The target is the immunity MXAN-0049 protein domain-containing protein from Pseudomonas.

Target sequence: MKIYTITQDDKYKTLVDGEQVESLQEFATELAFREASLDPESELYSVVYNSDDKKKKASSDFYTYFRPVLILSKRAYDELIFLQDLPCLRISSPRTDDVAIFVSTVLKNAFDYEKSDYDKGPNGYVVYKPVLKLSADCTEAIFRIAESPQSLFVNQLFKDSVESKGLKGLKFREVECGI

Starting minibinder: MKIYKSEKLAIITEEKGGFLRATAYKNGKKIASVKVPASEPNAEKKVLFKLLRKLSFKLAFVDAPFLLNFKPEEQ

A model of the two together, with the target as the first chain:
Amino acid sequence: MKIYTITQDDKYKTLVDGEQVESLQEFATELAFREASLDPESELYSVVYNSDDKKKKASSDFYTYFRPVLILSKRAYDELIFLQDLPCLRISSPRTDDVAIFVSTVLKNAFDYEKSDYDKGPNGYVVYKPVLKLSADCTEAIFRIAESPQSLFVNQLFKDSVESKGLKGLKFREVECGI
Amino acid sequence: MKIYKSEKLAIITEEKGGFLRATAYKNGKKIASVKVPASEPNAEKKVLFKLLRKLSFKLAFVDAPFLLNFKPEEQ
Repeated sequence: MKIYTITQDDKYKTLVDGEQVESLQEFATELAFREASLDPESELYSVVYNSDDKKKKASSDFYTYFRPVLILSKRAYDELIFLQDLPCLRISSPRTDDVAIFVSTVLKNAFDYEKSDYDKGPNGYVVYKPVLKLSADCTEAIFRIAESPQSLFVNQLFKDSVESKGLKGLKFREVECGI
Repeated sequence: MKIYKSEKLAIITEEKGGFLRATAYKNGKKIASVKVPASEPNAEKKVLFKLLRKLSFKLAFVDAPFLLNFKPEEQ
């Protein structure tokens, strides 16, 4: 079983918080650490292209700077059916049809404390290199772990789907995973 | 100057020359540094988020829980 972390490919345009009272980055952090929750009347969050990006960069299908909130192009959301049962957030983005989802799925007992490079911080763990142990029958396409709740992990089906559909904007890094 | 510490990681923020700089050390070795204008609204949070994004590119470091409820030691 192959598992990957996903992060932003900054060869493509990236998104950061707009100039508004409420920060999506802060809210997403609060969601990750269970200091906030989603409700149907949640705030509308404004995101903008990162002014640090060169103007020649192409549009991305994925924006990961707000993890565990993942922002997708409409096409990516439509193509990746296994994401469509995850909770959505309201956003205003430069492309008006971008979709923001919260990766709410958390797997218990997936973190290998013996092999991972981590330490304890004041409010939980600081994970430098995760190593996972997953059940052989695990089918989660995208998930988080409690020890690193802002990290997004994906399976081979997710990676193959992204690549076969020509979707851009993600970097995949293989994570050591046993059973 | 503020210091955010765990057992292996230290992040130091310092204002100098109109900029707020955040530098990360792992086991005493500098691994990343970023800055924002000190005049930016919420500059402390912005520079820490910028540092986290840079750490995610450089290492298999994927998370640091210090961004919420983390009280730095002031110097």

Every structure here is a model, and every effect on binding is predicted from those modelled interfaces rather than measured.

## Candidate 1: position 8

With p.Lys8Glu, predicted binding worsens, so the starting sequence remains the working design. The binder's loop residue Lys8 forms a salt bridge with target Asp117 and rests against Asp119 and Tyr128. Glutamate keeps the backbone hydrogen bond to Asp119, but the pose shifts, and putting a negative charge beside Asp117 probably explains the loss.

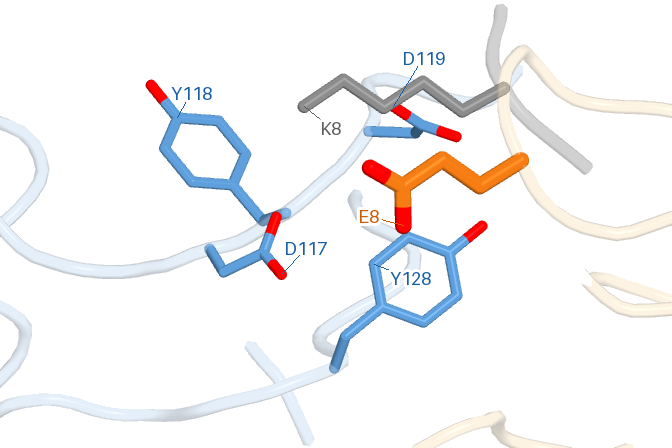
p.Lys8Glu beside target Asp117, Asp119 and Tyr128, with the old side chain gray, the new one orange and target residues blue. In every panel, a dashed line is a polar contact in that particular model; some don't hold up in repeat predictions, and the text doesn't count them.

## Candidate 2: position 53

Trying p.Arg53Glu lowers modelled binding, and it is dropped. On the binder's helix, Arg53 hydrogen-bonds to target Gln25 and lies against Tyr65. The shorter glutamate keeps only the Tyr65 contact, and binder Phe49 loses touch with target Glu26. Reach or charge may matter here.

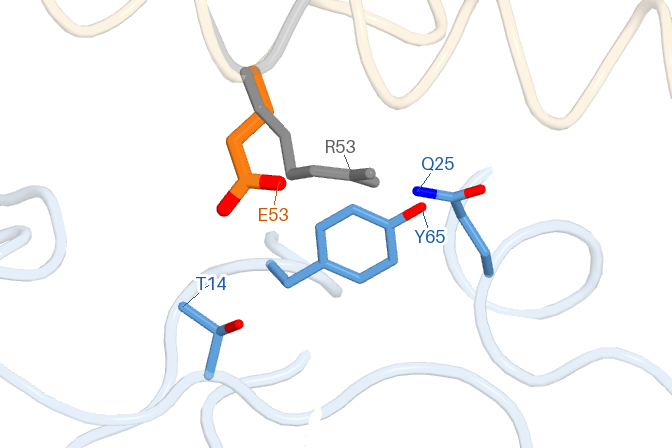
p.Arg53Glu with target Thr14, Gln25 and Tyr65.

## Candidate 3: position 49

Under p.Phe49Asn, predicted affinity falls sharply, and we keep phenylalanine. Its ring sits against Gln25 and Glu26 on a target helix. With asparagine the binder cannot be placed reliably, suggesting that a small polar group is a poor replacement for that broad surface.

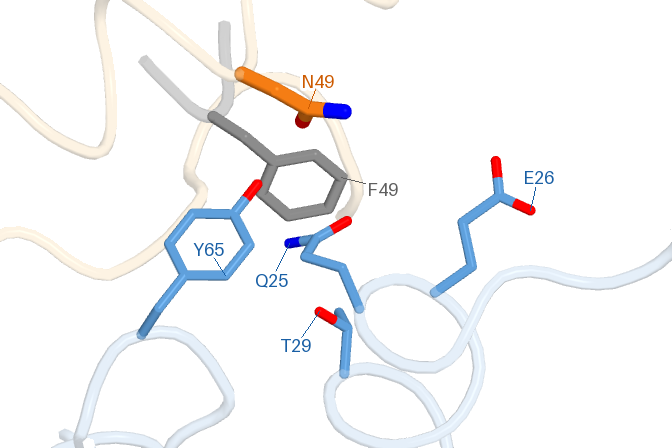
p.Phe49Asn with target Gln25, Glu26, Thr29 and Tyr65.

## Candidate 4: position 63

Following p.Asp63Ala, the binder is expected to bind less tightly, so aspartate stays. This loop residue only grazes the target around Phe33, Val126 and Ser148, yet alanine leaves the pose uncertain. Such faint contacts do not explain the result.

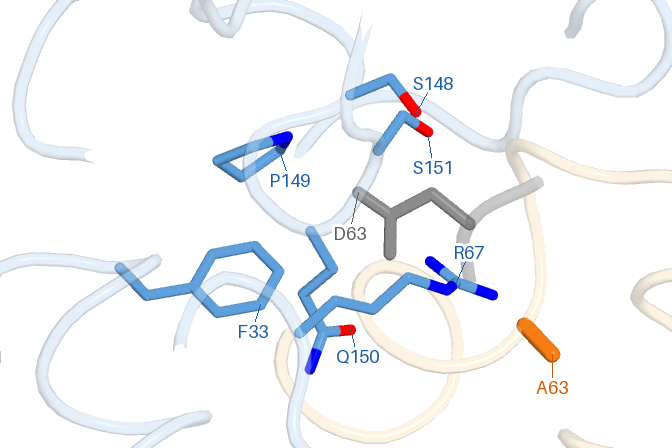
p.Asp63Ala laid onto the earlier pose, near target Phe33, Arg67 and Ser148.

## Candidate 5: positions 49 and 65

The pair p.Phe49Asp/p.Pro65Asn gives a weaker binder in the model and is set aside. Asp49 hardly reaches target Gln25, while Asn65 keeps proline's contact with target Phe33 and adds a hydrogen bond to the Tyr125 backbone. The pose shifts, and binder Ser6 and Lys8 release target Asp119. Losing the ring at 49 is a plausible cause, though the substitutions are not separated.

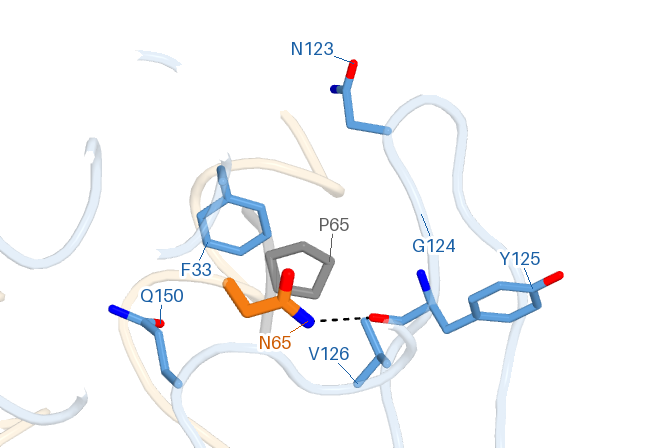
p.Pro65Asn with target Phe33, Tyr125 and Val126.

## Candidate 6: positions 49 and 63

The binder is altered by p.Phe49Tyr/p.Asp63Ala, and its predicted grip loosens greatly. Neither is kept. There is no reliable pose from which to read new contacts. Ala63 was unfavorable alone, so this says little about tyrosine by itself.

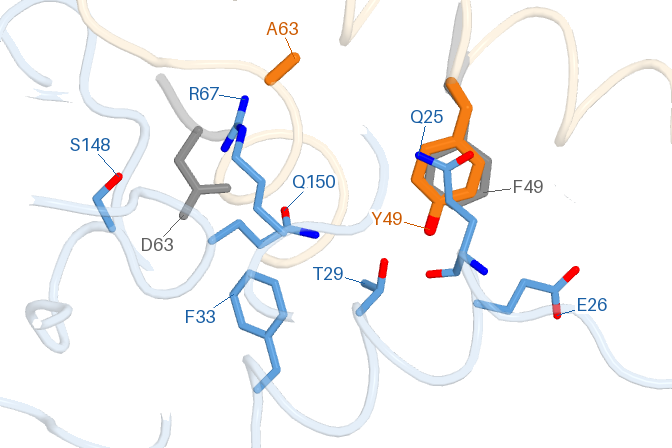
p.Phe49Tyr/p.Asp63Ala laid onto the earlier pose, with target Gln25, Thr29, Phe33 and Ser148.

## Candidate 7: positions 49 and 60

With p.Phe49Tyr/p.Ala60Gly, predicted binding improves, and this becomes the working design. Tyr49 keeps a ring against target Gln25, gives up Glu26 and hydrogen-bonds to Thr29. Gly60, like alanine before it, only skims the target. The pose shifts, bringing binder Phe57 against target Lys171. The new hydroxyl, a more flexible loop, or both could be responsible.

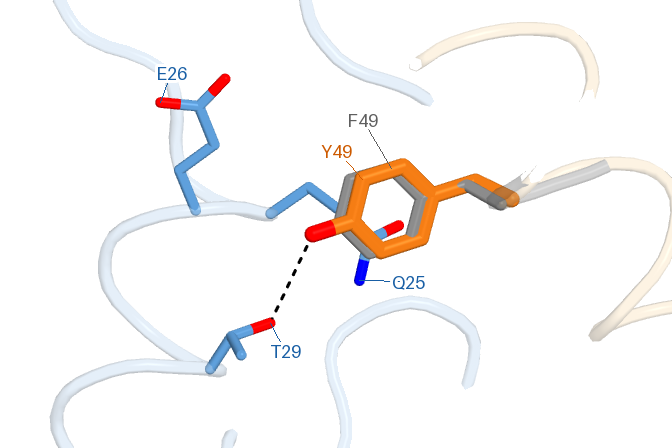
p.Phe49Tyr with target Gln25, Glu26 and Thr29.

## Candidate 8: positions 6 and 59

Trying p.Ser6Leu/p.Leu59Tyr raises modelled binding, and both are carried forward. Leu6 trades serine's hydrogen bond to target Asp119 for close contact with Asp119 and Val126, and the backbone of binder Leu9 now bonds to Asp119. Tyr59 merely brushes target Arg173, where leucine had no stable contact. The contacts point toward Leu6, although it is not tested alone.

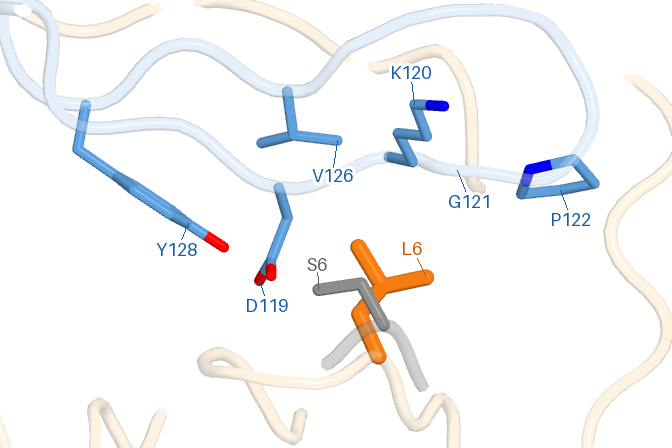
p.Ser6Leu with target Asp119, Val126 and Tyr128.

## Candidate 9: position 63

Under p.Asp63Ile, predicted affinity rises, giving a new working design. Asp63, by now hydrogen-bonded to target Ser148, gives way to an isoleucine against Val126. Binder Phe66 and Leu67 settle onto target Phe33, while Tyr49 and Arg53 lose their hydrogen bonds to the target helix. Since alanine fared poorly in earlier backgrounds, the gain probably comes from nonpolar bulk rather than simply removing a charge.

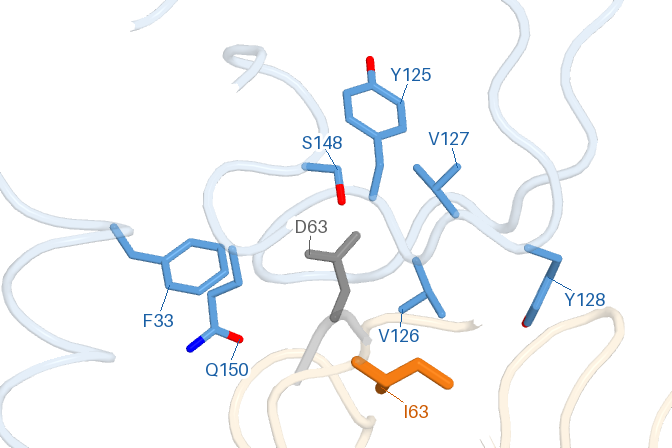
p.Asp63Ile with target Phe33, Val126 and Ser148.

## Candidate 10: positions 56 and 57

Following p.Ser56Glu/p.Phe57Gln, the binder is expected to bind more tightly, and both join the working design. On the binder's helix, Glu56 turns serine's hydrogen bond with target Arg67 into a salt bridge and reaches Thr7. Gln57 keeps phenylalanine's contact with target Asp10, and its backbone bonds to Lys171 as well as Arg173. Both new side chains hydrogen-bond to the target's Gln8 backbone. This polar network seems to outweigh a lost salt bridge between binder Lys50 and target Asp52.

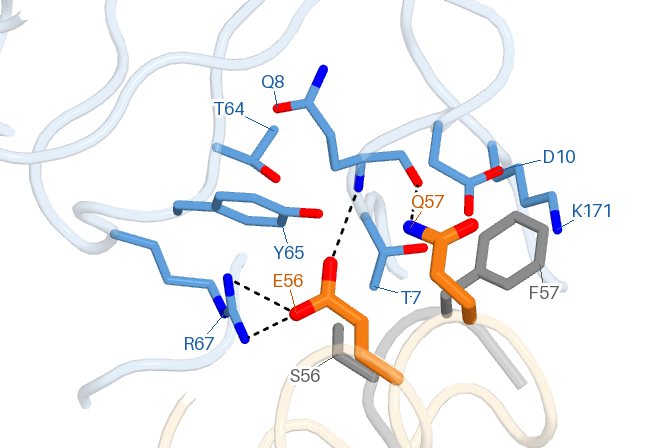
p.Ser56Glu/p.Phe57Gln with target Thr7, Gln8, Asp10, Arg67 and Lys171.

## Candidate 11: positions 57 and 62

The pair p.Gln57Ile/p.Val62Asp is predicted to weaken binding and is discarded. Ile57 touches target Tyr65 but loses the bonds to Gln8 and Lys171. Asp62 exchanges valine's snug fit against target Arg67 and Gln150 for a salt bridge to Arg67 and hydrogen bonds to Val127, Ser148 and Ser151. Binder Ala64 and Phe66 lose contacts with the target helix, which may offset those attractive new bonds.

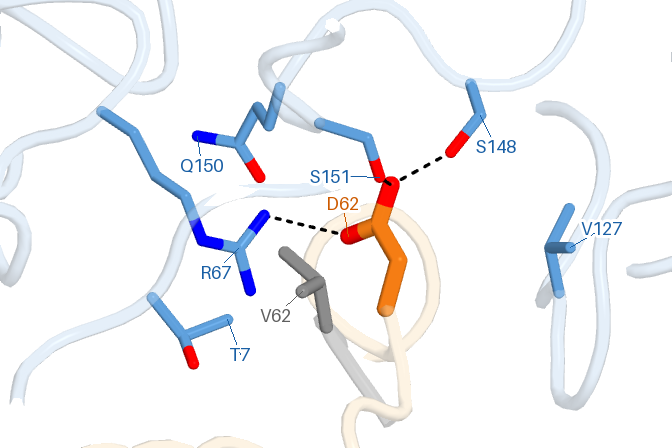
p.Val62Asp with target Arg67, Val127, Ser148, Gln150 and Ser151.

## Candidate 12: position 65

The binder is altered by p.Pro65Ala, and its modelled grip loosens, so proline stays. Pro65 has no lasting target contact at this stage, whereas alanine touches target Phe33 and bonds through its backbone to Gln150. However, binder Ala64 loses both of those partners. Proline may help by holding the loop in shape.

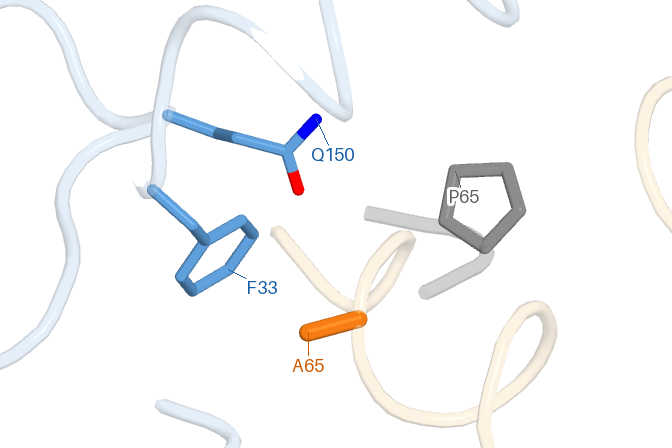
p.Pro65Ala near target Phe33 and Gln150, with the old binder laid onto the new pose.

## Candidate 13: positions 61 and 67

With p.Phe61Leu/p.Leu67Val, predicted binding worsens, and neither is retained. Leu61 still meets target Tyr128, as phenylalanine did. Val67 keeps leucine's contacts with target Phe33, Gly124 and Tyr125 but no longer reaches Asn123 or Val126, and binder Asn69 and Phe70 let go of that target loop. The smaller side chains probably fill the interface less well.

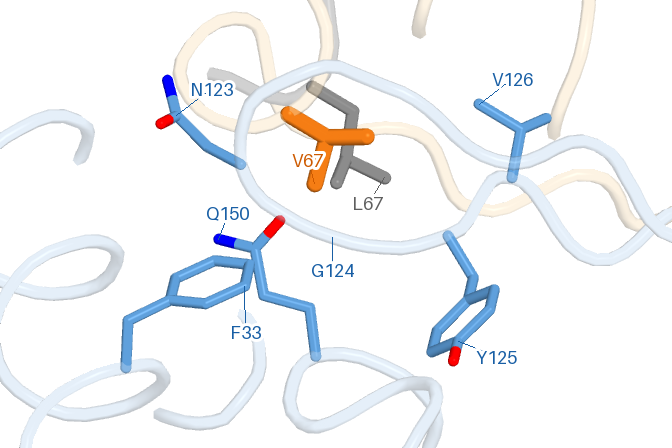
p.Leu67Val with target Phe33, Asn123, Gly124, Tyr125 and Val126.

## Candidate 14: position 26

Trying p.Lys26Arg lowers modelled binding, so lysine remains. From this binder strand, either residue forms a salt bridge with target Asp117 and lies against Tyr128. Contacts elsewhere are both gained and lost, and offer no clear explanation.

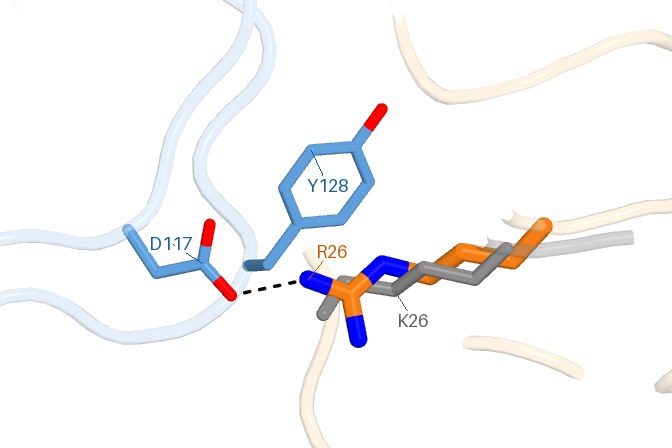
p.Lys26Arg with target Asp117 and Tyr128.

## Candidate 15: position 64

Under p.Ala64His, predicted affinity stays about the same, and the working design is unchanged. Histidine preserves alanine's contacts with target Phe33 and Gln150 and adds a hydrogen bond to Thr29. Binder Asn69 and Phe70 meanwhile release target Asn123 and Pro122, perhaps cancelling the gain.

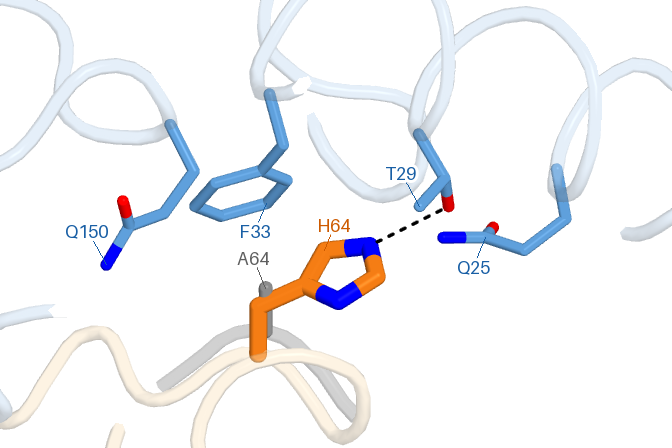
p.Ala64His with target Thr29, Phe33 and Gln150.

## Candidate 16: positions 37 and 62

Following p.Pro37Lys/p.Val62Asp, the binder is expected to bind less tightly, and both are dropped. Position 37, on a binder strand, has no steady contact either way. Asp62 again pairs with target Arg67 and the nearby serines, while binder Phe66 leaves target Thr29 and Phe33. The repetition suggests that aspartate disturbs the loop, though Lys37 could affect the fold.

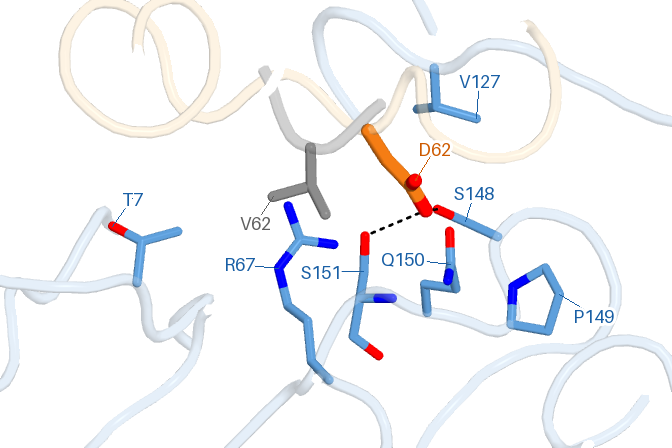
p.Val62Asp with target Arg67, Val127, Ser148 and Ser151.

## Candidate 17: positions 57 and 65

The pair p.Gln57Ile/p.Pro65Ala gives weaker predicted binding and is not adopted. Ile57 lies against target Gln8, Asp10 and Tyr65, but lacks glutamine's bonds to Gln8 and Lys171. Ala65 again bonds to target Gln150 as binder Ala64 loses it. Because Ala65 was unfavorable alone, isoleucine's share is uncertain.

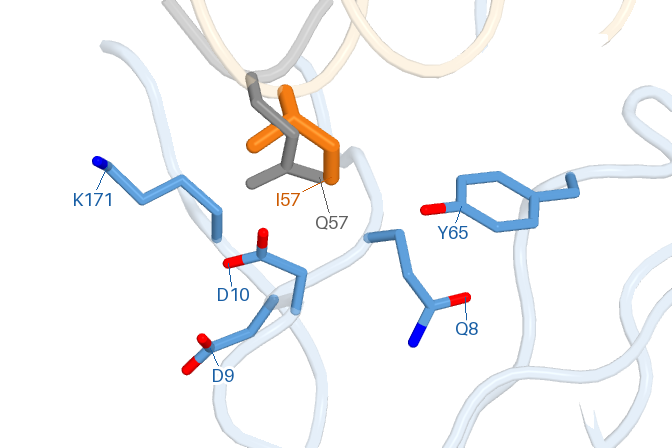
p.Gln57Ile with target Gln8, Asp10, Tyr65 and Lys171.

## Candidate 18: positions 45 and 68

The binder is altered by p.Lys45Arg/p.Leu68Ile, and its predicted grip loosens, so neither is kept. Arg45 preserves lysine's salt bridge from the binder's helix to target Glu26, and position 68 has no stable contact before or after. Binder Ala64, Leu67 and Asn69 lose contacts, but the cause is unclear.

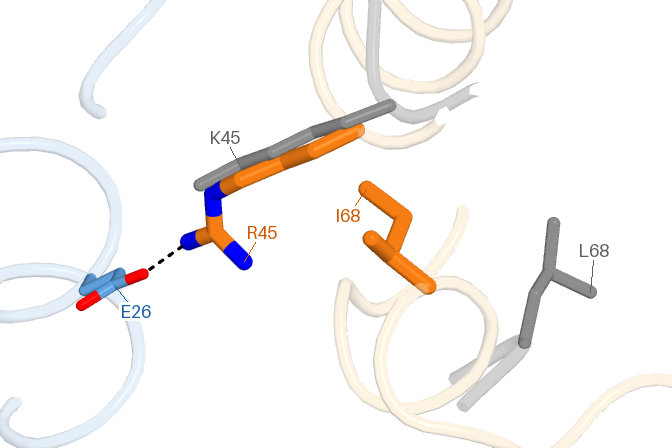
p.Lys45Arg/p.Leu68Ile with target Glu26.

## What this target wants

The best design is candidate 10, carrying p.Ser6Leu/p.Phe49Tyr/p.Ser56Glu/p.Phe57Gln/p.Leu59Tyr/p.Ala60Gly/p.Asp63Ile. It is predicted to bind far better than the start, with a confidently modelled interface.

Final sequence: MKIYKLEKLAIITEEKGGFLRATAYKNGKKIASVKVPASEPNAEKKVLYKLLRKLEQKYGFVIAPFLLNFKPEEQ

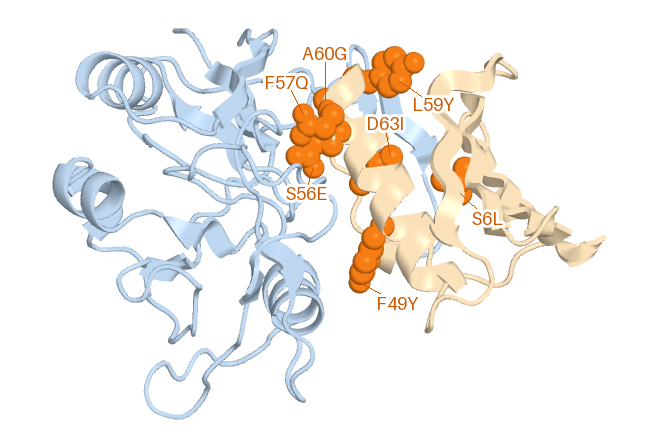
The final complex, with the target pale blue, the binder pale orange and side chains that differ from the start as orange spheres.

The predictions favor lysines at binder positions 8 and 26 facing target Asp117 and Tyr128, with leucine at 6 against Val126. Along the binder's helix, they favor Lys45 opposite target Glu26, an aromatic ring at 49 against Gln25, and Arg53 against Tyr65. Polar Glu56 and Gln57, introduced together, suit the target's Arg67 and Gln8 backbone.

In the binder's following loop, the models prefer nonpolar side chains: Phe61 against target Tyr128, Val62 against Arg67 and Gln150, Ile63 against Val126, and Phe66 and Leu67 against Phe33, with Pro65 probably bracing them.

The predictions argue against acids at binder positions 8 and 53, small polar residues at 49, alanine at 63 or 65, and arginine at 26. Asp62, Ile57, Leu61 and Val67 also appear only in weaker candidates, though always with another substitution. Extra hydrogen bonds bring no predicted gain in the candidates where this loop loses its other contacts.